# Reading the interface between a minibinder and a response regulator

The target is a two-component response regulator from Rhodobacterales: MTSEPLEVFIVDDDADVRIALSRSLSKRGMQVTHFSDAQSFLDQVDEDAEGCLILDYGMPGMDGLELQEHLNQQNSTIPVIFISGHGGIPESVRATKAGAVDFLEKPFDLKVLIERIQAASEVGAKLRADKARRQLLAQKRGLLTEREEQVLQHILTHPARTSSKEIAAELGISPRTVEIHRGRIQHKVGVKTTIELYELFGQMQ

The starting design is a 71-residue minibinder: SEREREREAHREIAILLVASLQRAVAASNGDDESRRRLKRKRSRYVAIAHELSDPEDDFVDEMLVMVIQLV

Predicted starting complex, target first:
Amino acid sequence: MTSEPLEVFIVDDDADVRIALSRSLSKRGMQVTHFSDAQSFLDQVDEDAEGCLILDYGMPGMDGLELQEHLNQQNSTIPVIFISGHGGIPESVRATKAGAVDFLEKPFDLKVLIERIQAASEVGAKLRADKARRQLLAQKRGLLTEREEQVLQHILTHPARTSSKEIAAELGISPRTVEIHRGRIQHKVGVKTTIELYELFGQMQ
Amino acid sequence: SEREREREAHREIAILLVASLQRAVAASNGDDESRRRLKRKRSRYVAIAHELSDPEDDFVDEMLVMVIQLV
């Protein structure tokens, strides 16, 4: 739980929209940063920034769907809420398929926008935590030697045949050597059992 | 009180601005020139509403959010 204000990013080419939303959301305790175009946002905001992005669907230059695609290419964890005056089910379907967490057709009530920002911010926090966990696991796996990686790969692909004798036969080394590698893997990763290795790294797939 | 009276005056101004913009939108034929004129009028109203805003009163801010959605 954090007591910090919710962060909101606004990307919209309409200055009146930026002024009105920034004023109203800031008055309700949110920390608002706004941008007049998509490239400015991409240049200044980290792809895993804490915050929710309110994104105008139709902008000149790089439009909202193009910005969403850039965020997808960066594996961004920033939750996106589209807003649009050009409405309808086709646009909301395209936005959702592109990865947005929500789509609001104008006119919308400020209260509804606030509720959607709060919900999207929770989604973003989960995405950041999941990404951080995956990055930590990948870092730990990167500490393995080539032989240790071969042992781990066998465990992950043959979960029913993970004894040191079975692995030794597959890799053409002694069971004693496999035990040494297994111990080193477990130490580097911070677990005590083969089942824990499978549970930990199997989720990455 | 003087502050409450001022707030009510600001609310009335905001209501009139919104009504004026709504009428202009309804009268518009939707072409590019009309839309440009409406956006200039909206921008003027946003600036006025921003000046009238009060930290303790949400009414004008809610009108501001409605105004930006009319055009």

The site centres on a target helix carrying acidic Asp16, nonpolar Val17, Ala20 and Leu21, and basic Arg23, Lys27 and Arg28. Beside it lie the target's Asp14, Pro107 and Phe108, all in loops, and Leu110. The binder meets this surface with its second and third helices and the loop between them.

All structures and outcomes here are computed rather than measured, with each effect judged by comparing predicted interfaces. Every design is made by editing the current lead, the best binder so far, and is compared with it.

## 1. Arginine 42 to proline

For the arginine 42 to proline variant, predicted affinity declines sharply. In the current lead, binder Arg42 rests against target Asp16 and forms salt bridges with both it and Asp14. The variant cannot be placed reliably on the target. Proline removes the positive charge and tends to disrupt helices, and either could contribute.

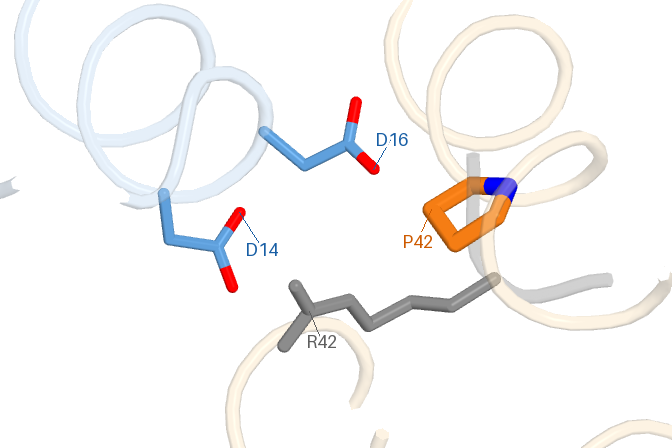
Arginine 42 to proline, with the old side chain in gray, the new one in orange, and target Asp14 and Asp16 in blue. In every panel, a dashed line is a polar contact in that particular model; the text counts only contacts that most of the models share.

## 2. Arginine 42 to isoleucine

With arginine 42 changed to isoleucine, the binder is predicted to bind far more weakly than the current lead. Again no dependable complex emerges. Isoleucine fits a helix much better than proline but cannot pair with the target's aspartates either, so the lost salt bridges are the likeliest shared cause.

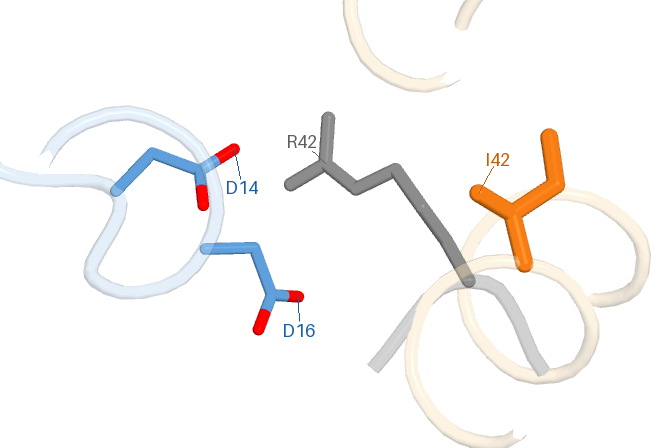
Arginine 42 to isoleucine, beside target Asp14 and Asp16.

## 3. Isoleucine 68 to alanine

The isoleucine 68 to alanine edit is expected to leave the binder better able to bind the target. On the third helix, binder Ile68 touches target Asp16, Val17 and Ala20, whereas alanine reaches only Asp16.

Elsewhere, binder Glu62, Leu64 and Val65 gain contacts with target Leu110, Arg23 and Ala20 respectively, although Glu62 gives up its salt bridge to target Arg28. The smaller side chain may let the whole helix settle more comfortably. This design becomes the current lead.

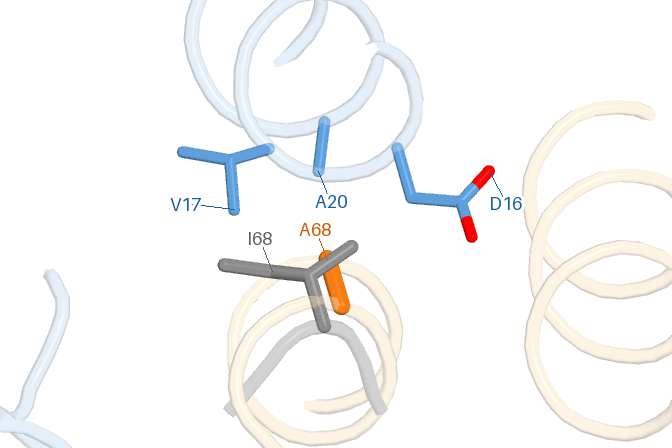
Isoleucine 68 to alanine, beside target Asp16, Val17 and Ala20.

## 4. Histidine 50 to alanine and glutamate 51 to alanine

For histidine 50 and glutamate 51 both changed to alanine, the model expects binding to fall steeply. On the second helix, binder His50 leans on target Arg23, while binder Glu51 has no consistent partner on the target. The variant's placement is uncertain, and this design alone cannot separate the two edits.

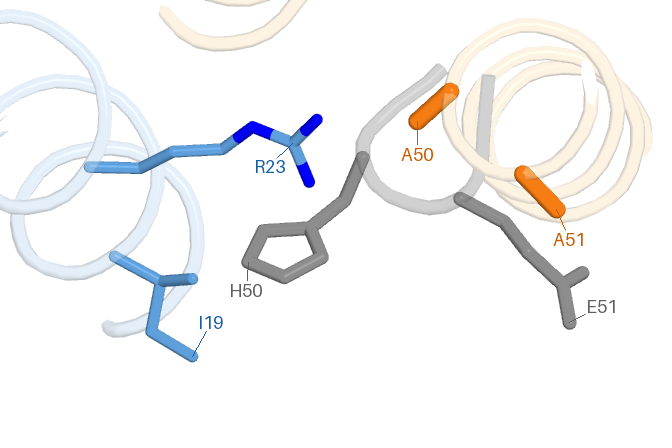
Histidine 50 and glutamate 51 to alanine, with target Ile19 and Arg23.

## 5. Aspartate 58 to asparagine and methionine 66 to arginine

Given aspartate 58 to asparagine and methionine 66 to arginine, predicted binding drops sharply. In the current lead, binder Asp58 forms salt bridges with target Lys27 and Arg28, and binder Met66 lies against target Pro107. No trustworthy arrangement is found for the variant. One edit removes a complementary charge and the other puts a charge at a nonpolar contact, so either could be responsible.

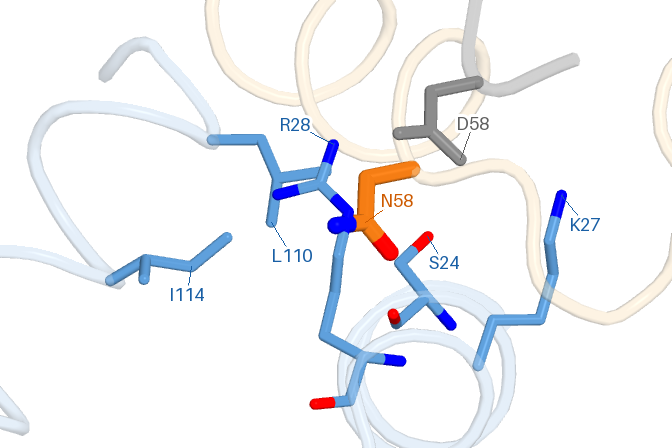
Aspartate 58 to asparagine, overlaid on the earlier design's pose, near target Ser24, Lys27 and Arg28.

## 6. Glutamine 69 to tyrosine

For the glutamine 69 to tyrosine variant, computed affinity declines. Near the binder's C-terminus, Gln69 sits against target Pro107 and Phe108 and hydrogen-bonds to the Phe108 backbone. Tyrosine reaches target Val17, Leu21, Ile83, Lys106 and Phe108 but lacks that bond.

Binder Met66 also loses touch with target Pro107, as does binder Ala68 with target Asp16. The ring's wider reach apparently does not repay these losses.

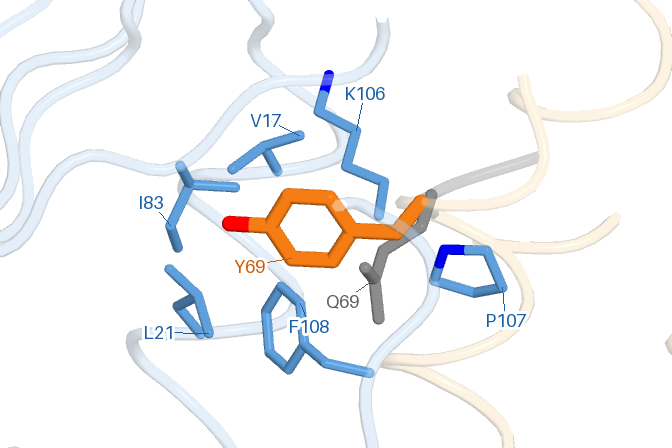
Glutamine 69 to tyrosine, among target Val17, Leu21, Ile83, Lys106, Pro107 and Phe108.

## 7. Arginine 42 to asparagine and glutamine 69 to methionine

With arginine 42 to asparagine and glutamine 69 to methionine, the binder is modelled as binding far more weakly than the current lead. Its position on the target is unresolved. Asparagine cannot form salt bridges to target Asp14 and Asp16, and methionine lacks the amide that bonds to target Phe108. The earlier edits at binder position 42 suggest that the first loss could suffice, but methionine's share is unknown.

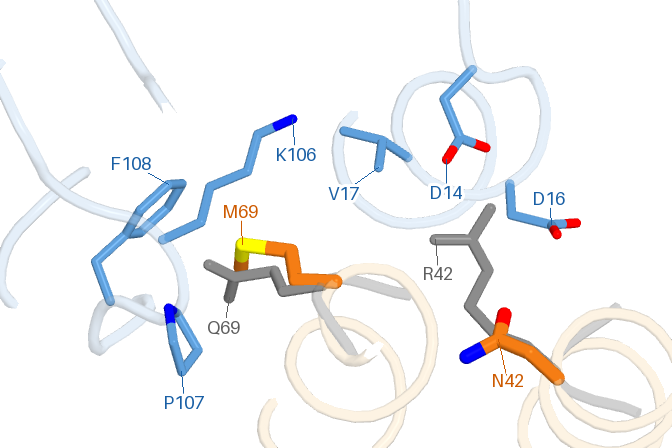
Arginine 42 to asparagine and glutamine 69 to methionine, with target Asp14, Asp16, Pro107 and Phe108.

## 8. Leucine 64 to isoleucine

The leucine 64 to isoleucine edit is predicted to leave the binder about as able to bind as before. Binder Leu64 touches target Ala20 and Arg23. Isoleucine keeps only the Ala20 contact, and binder Val46 loses its contact with target Asp16. Either nonpolar side chain seems adequate here, and the current lead keeps leucine.

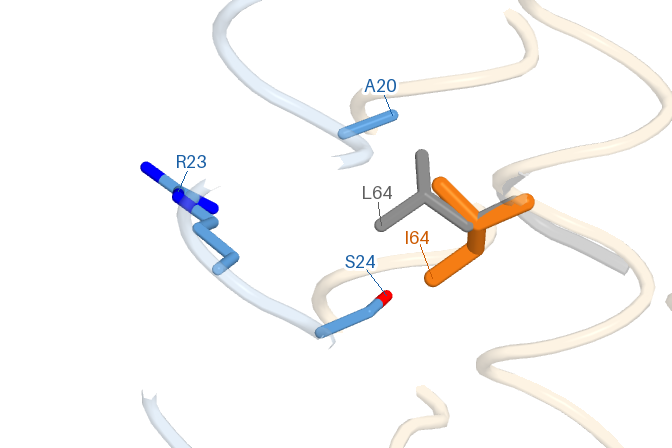
Leucine 64 to isoleucine, beside target Ala20, Arg23 and Ser24.

## 9. Serine 43 to asparagine and alanine 68 to asparagine

For serine 43 and alanine 68 both changed to asparagine, the model expects a large fall in binding. Both binder residues meet target Asp16 in the current lead, Ser43 through a hydrogen bond and Ala68 through packing. The variant yields no reliable complex. It may disturb that bond or place a polar amide near nonpolar target residues, but neither edit is tested alone.

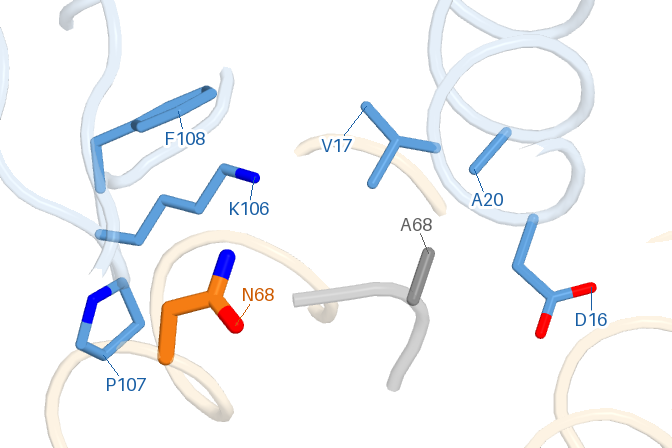
Alanine 68 to asparagine, overlaid on the earlier design's pose, near target Asp16, Val17 and Ala20.

## 10. Histidine 50 to alanine

Given histidine 50 to alanine alone, predicted binding rises. Binder Ala50 still touches target Arg23 and adds a backbone hydrogen bond with it, perhaps because removing the ring gives the arginine access. This design becomes the current lead.

Design 4 differs only in also changing binder Glu51, so that edit appears costly, at least alongside Ala50. Contacts with the target do not explain why.

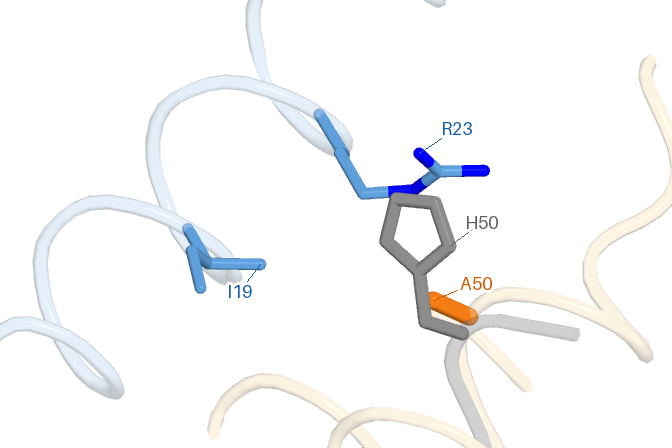
Histidine 50 to alanine, beside target Ile19 and Arg23.

## 11. Aspartate 61 to asparagine

For the aspartate 61 to asparagine variant, modelled affinity declines. On the third helix, binder Asp61 lies against target Lys27 and forms a salt bridge with it, whereas asparagine touches target Ser24 instead.

Target Lys27 gains a contact with binder Pro55 but loses its backbone hydrogen bonds with binder Asp54 and Asp57 and its salt bridge with binder Asp58. The charge on Asp61 seems to hold the lysine where this whole network can reach it.

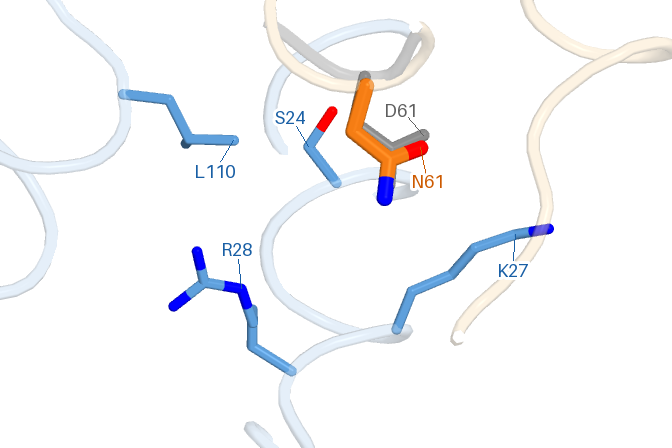
Aspartate 61 to asparagine, with target Ser24, Lys27, Arg28 and Leu110.

## 12. Alanine 50 to glutamine and aspartate 61 to glutamine

With alanine 50 and aspartate 61 both changed to glutamine, the binder is expected to bind far more weakly than the current lead. Binder Gln50 touches target Ile19 and Arg23 but lacks alanine's backbone hydrogen bond. Binder Gln61 stays against target Lys27 without a salt bridge, and binder Asp58 no longer packs against target Arg28. The lost charge echoes design 11, though both edits may contribute.

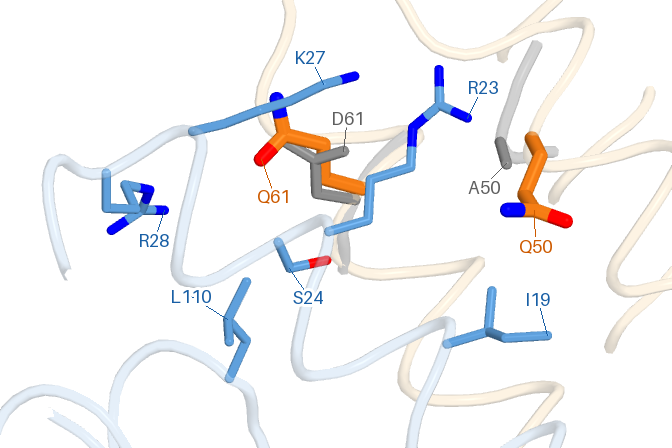
Alanine 50 and aspartate 61 to glutamine, with target Ile19, Arg23, Lys27 and Arg28.

## 13. Valine 46 to lysine and glutamine 69 to valine

Together, valine 46 to lysine and glutamine 69 to valine are predicted to leave the binder much less able to bind. In the current lead, binder Val46 rests on target Asp16 and binder Gln69 bonds to target Phe108. The variant has no well-defined binding position. Lysine might suit the acidic patch but could crowd binder Arg42, while valine's side chain cannot form a hydrogen bond. Their effects cannot be separated.

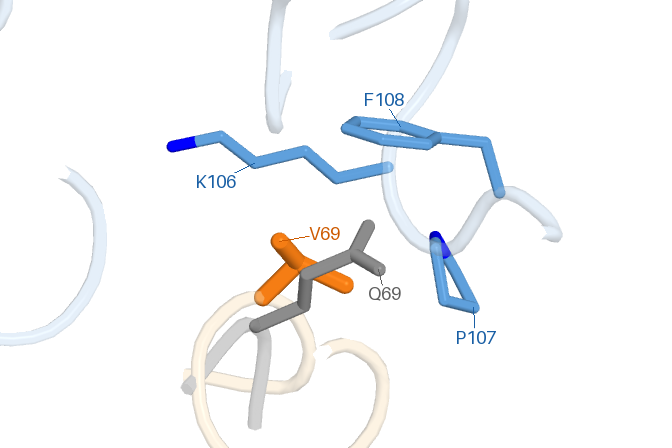
Glutamine 69 to valine, beside target Lys106, Pro107 and Phe108.

## 14. Asparagine 29 to arginine and alanine 50 to isoleucine

For asparagine 29 to arginine with alanine 50 to isoleucine, the model expects binding to rise. Binder position 29 lies in a loop and makes no lasting target contact before or after. Binder Ile50 keeps both the packing and the backbone hydrogen bond with target Arg23, so that bond does not require a tiny side chain. The contacts do not explain the gain, and neither edit can take sole credit. Both pass into the current lead.

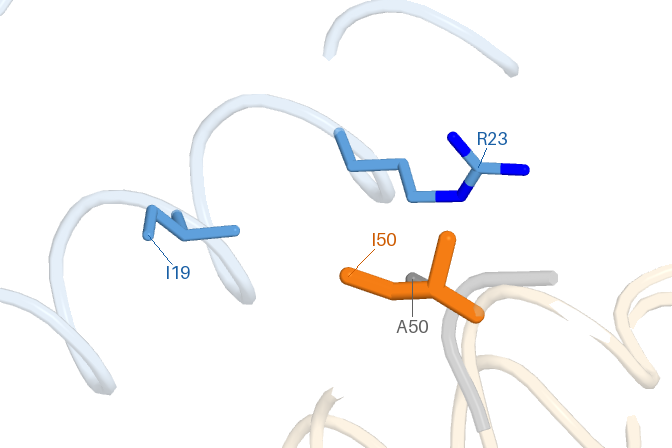
Alanine 50 to isoleucine, beside target Ile19 and Arg23.

## 15. Valine 46 to asparagine and valine 65 to glutamate

Given valine 46 to asparagine and valine 65 to glutamate, computed binding drops steeply. In the current lead, binder Val46 touches target Asp16, and binder Val65 nestles among target Ala20, Leu21 and Leu110. The variant cannot be positioned with confidence. Burying a charge in that nonpolar patch is a plausible cost, although the asparagine may also matter.

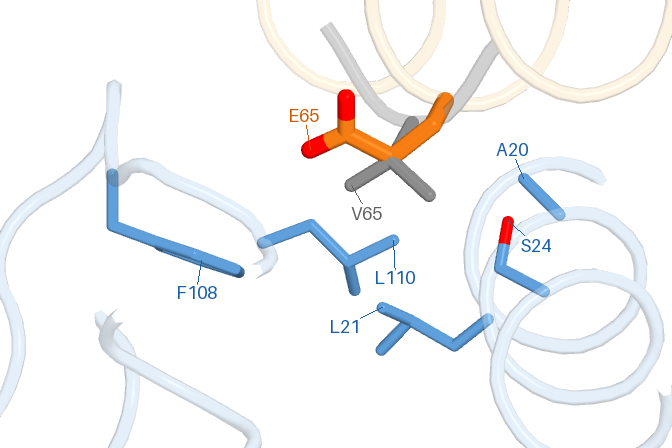
Valine 65 to glutamate, among target Ala20, Leu21, Ser24, Phe108 and Leu110.

## The final design and what this target wants

The best binder overall is design 14: SEREREREAHREIAILLVASLQRAVAASRGDDESRRRLKRKRSRYVAIAIELSDPEDDFVDEMLVMVAQLV

Relative to the start, it carries asparagine 29 to arginine, histidine 50 to isoleucine and isoleucine 68 to alanine. Its predicted binding is far better, and its interface is modelled with confidence.

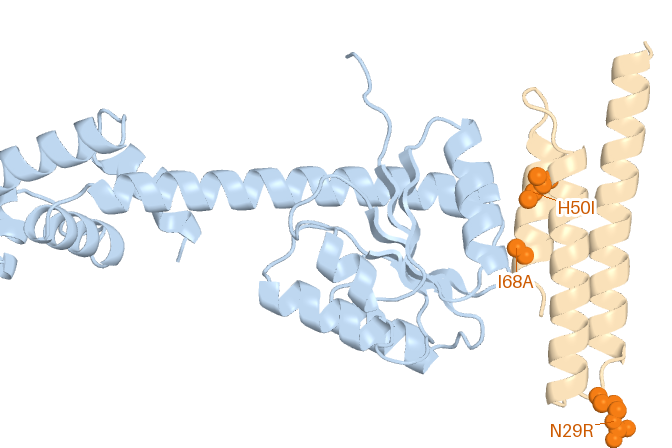
The final complex, with the target in pale blue, the binder in pale orange, and side chains that differ from the start as orange spheres.

The predictions favor complementary charges at both ends of the site. Binder Arg42 pairs with target Asp14 and Asp16, supported by binder Ser43 and Val46, while binder Asp58 and Asp61 face the target's Lys27 and Arg28 patch.

Between these ends, they favor modest nonpolar side chains on the binder: leucine or isoleucine at 64, valine at 65, and alanine over isoleucine at 68. They also favor residues that keep backbone hydrogen bonds, namely alanine or isoleucine at 50 for target Arg23, and glutamine at 69 for target Phe108.

Single edits argue against removing the binder's charge at 42 or 61, or placing tyrosine at 69. Paired edits add more tentative warnings against neutralizing Asp58, putting charges at 65 or 66, and replacing Glu51, even though it has no steady target contact.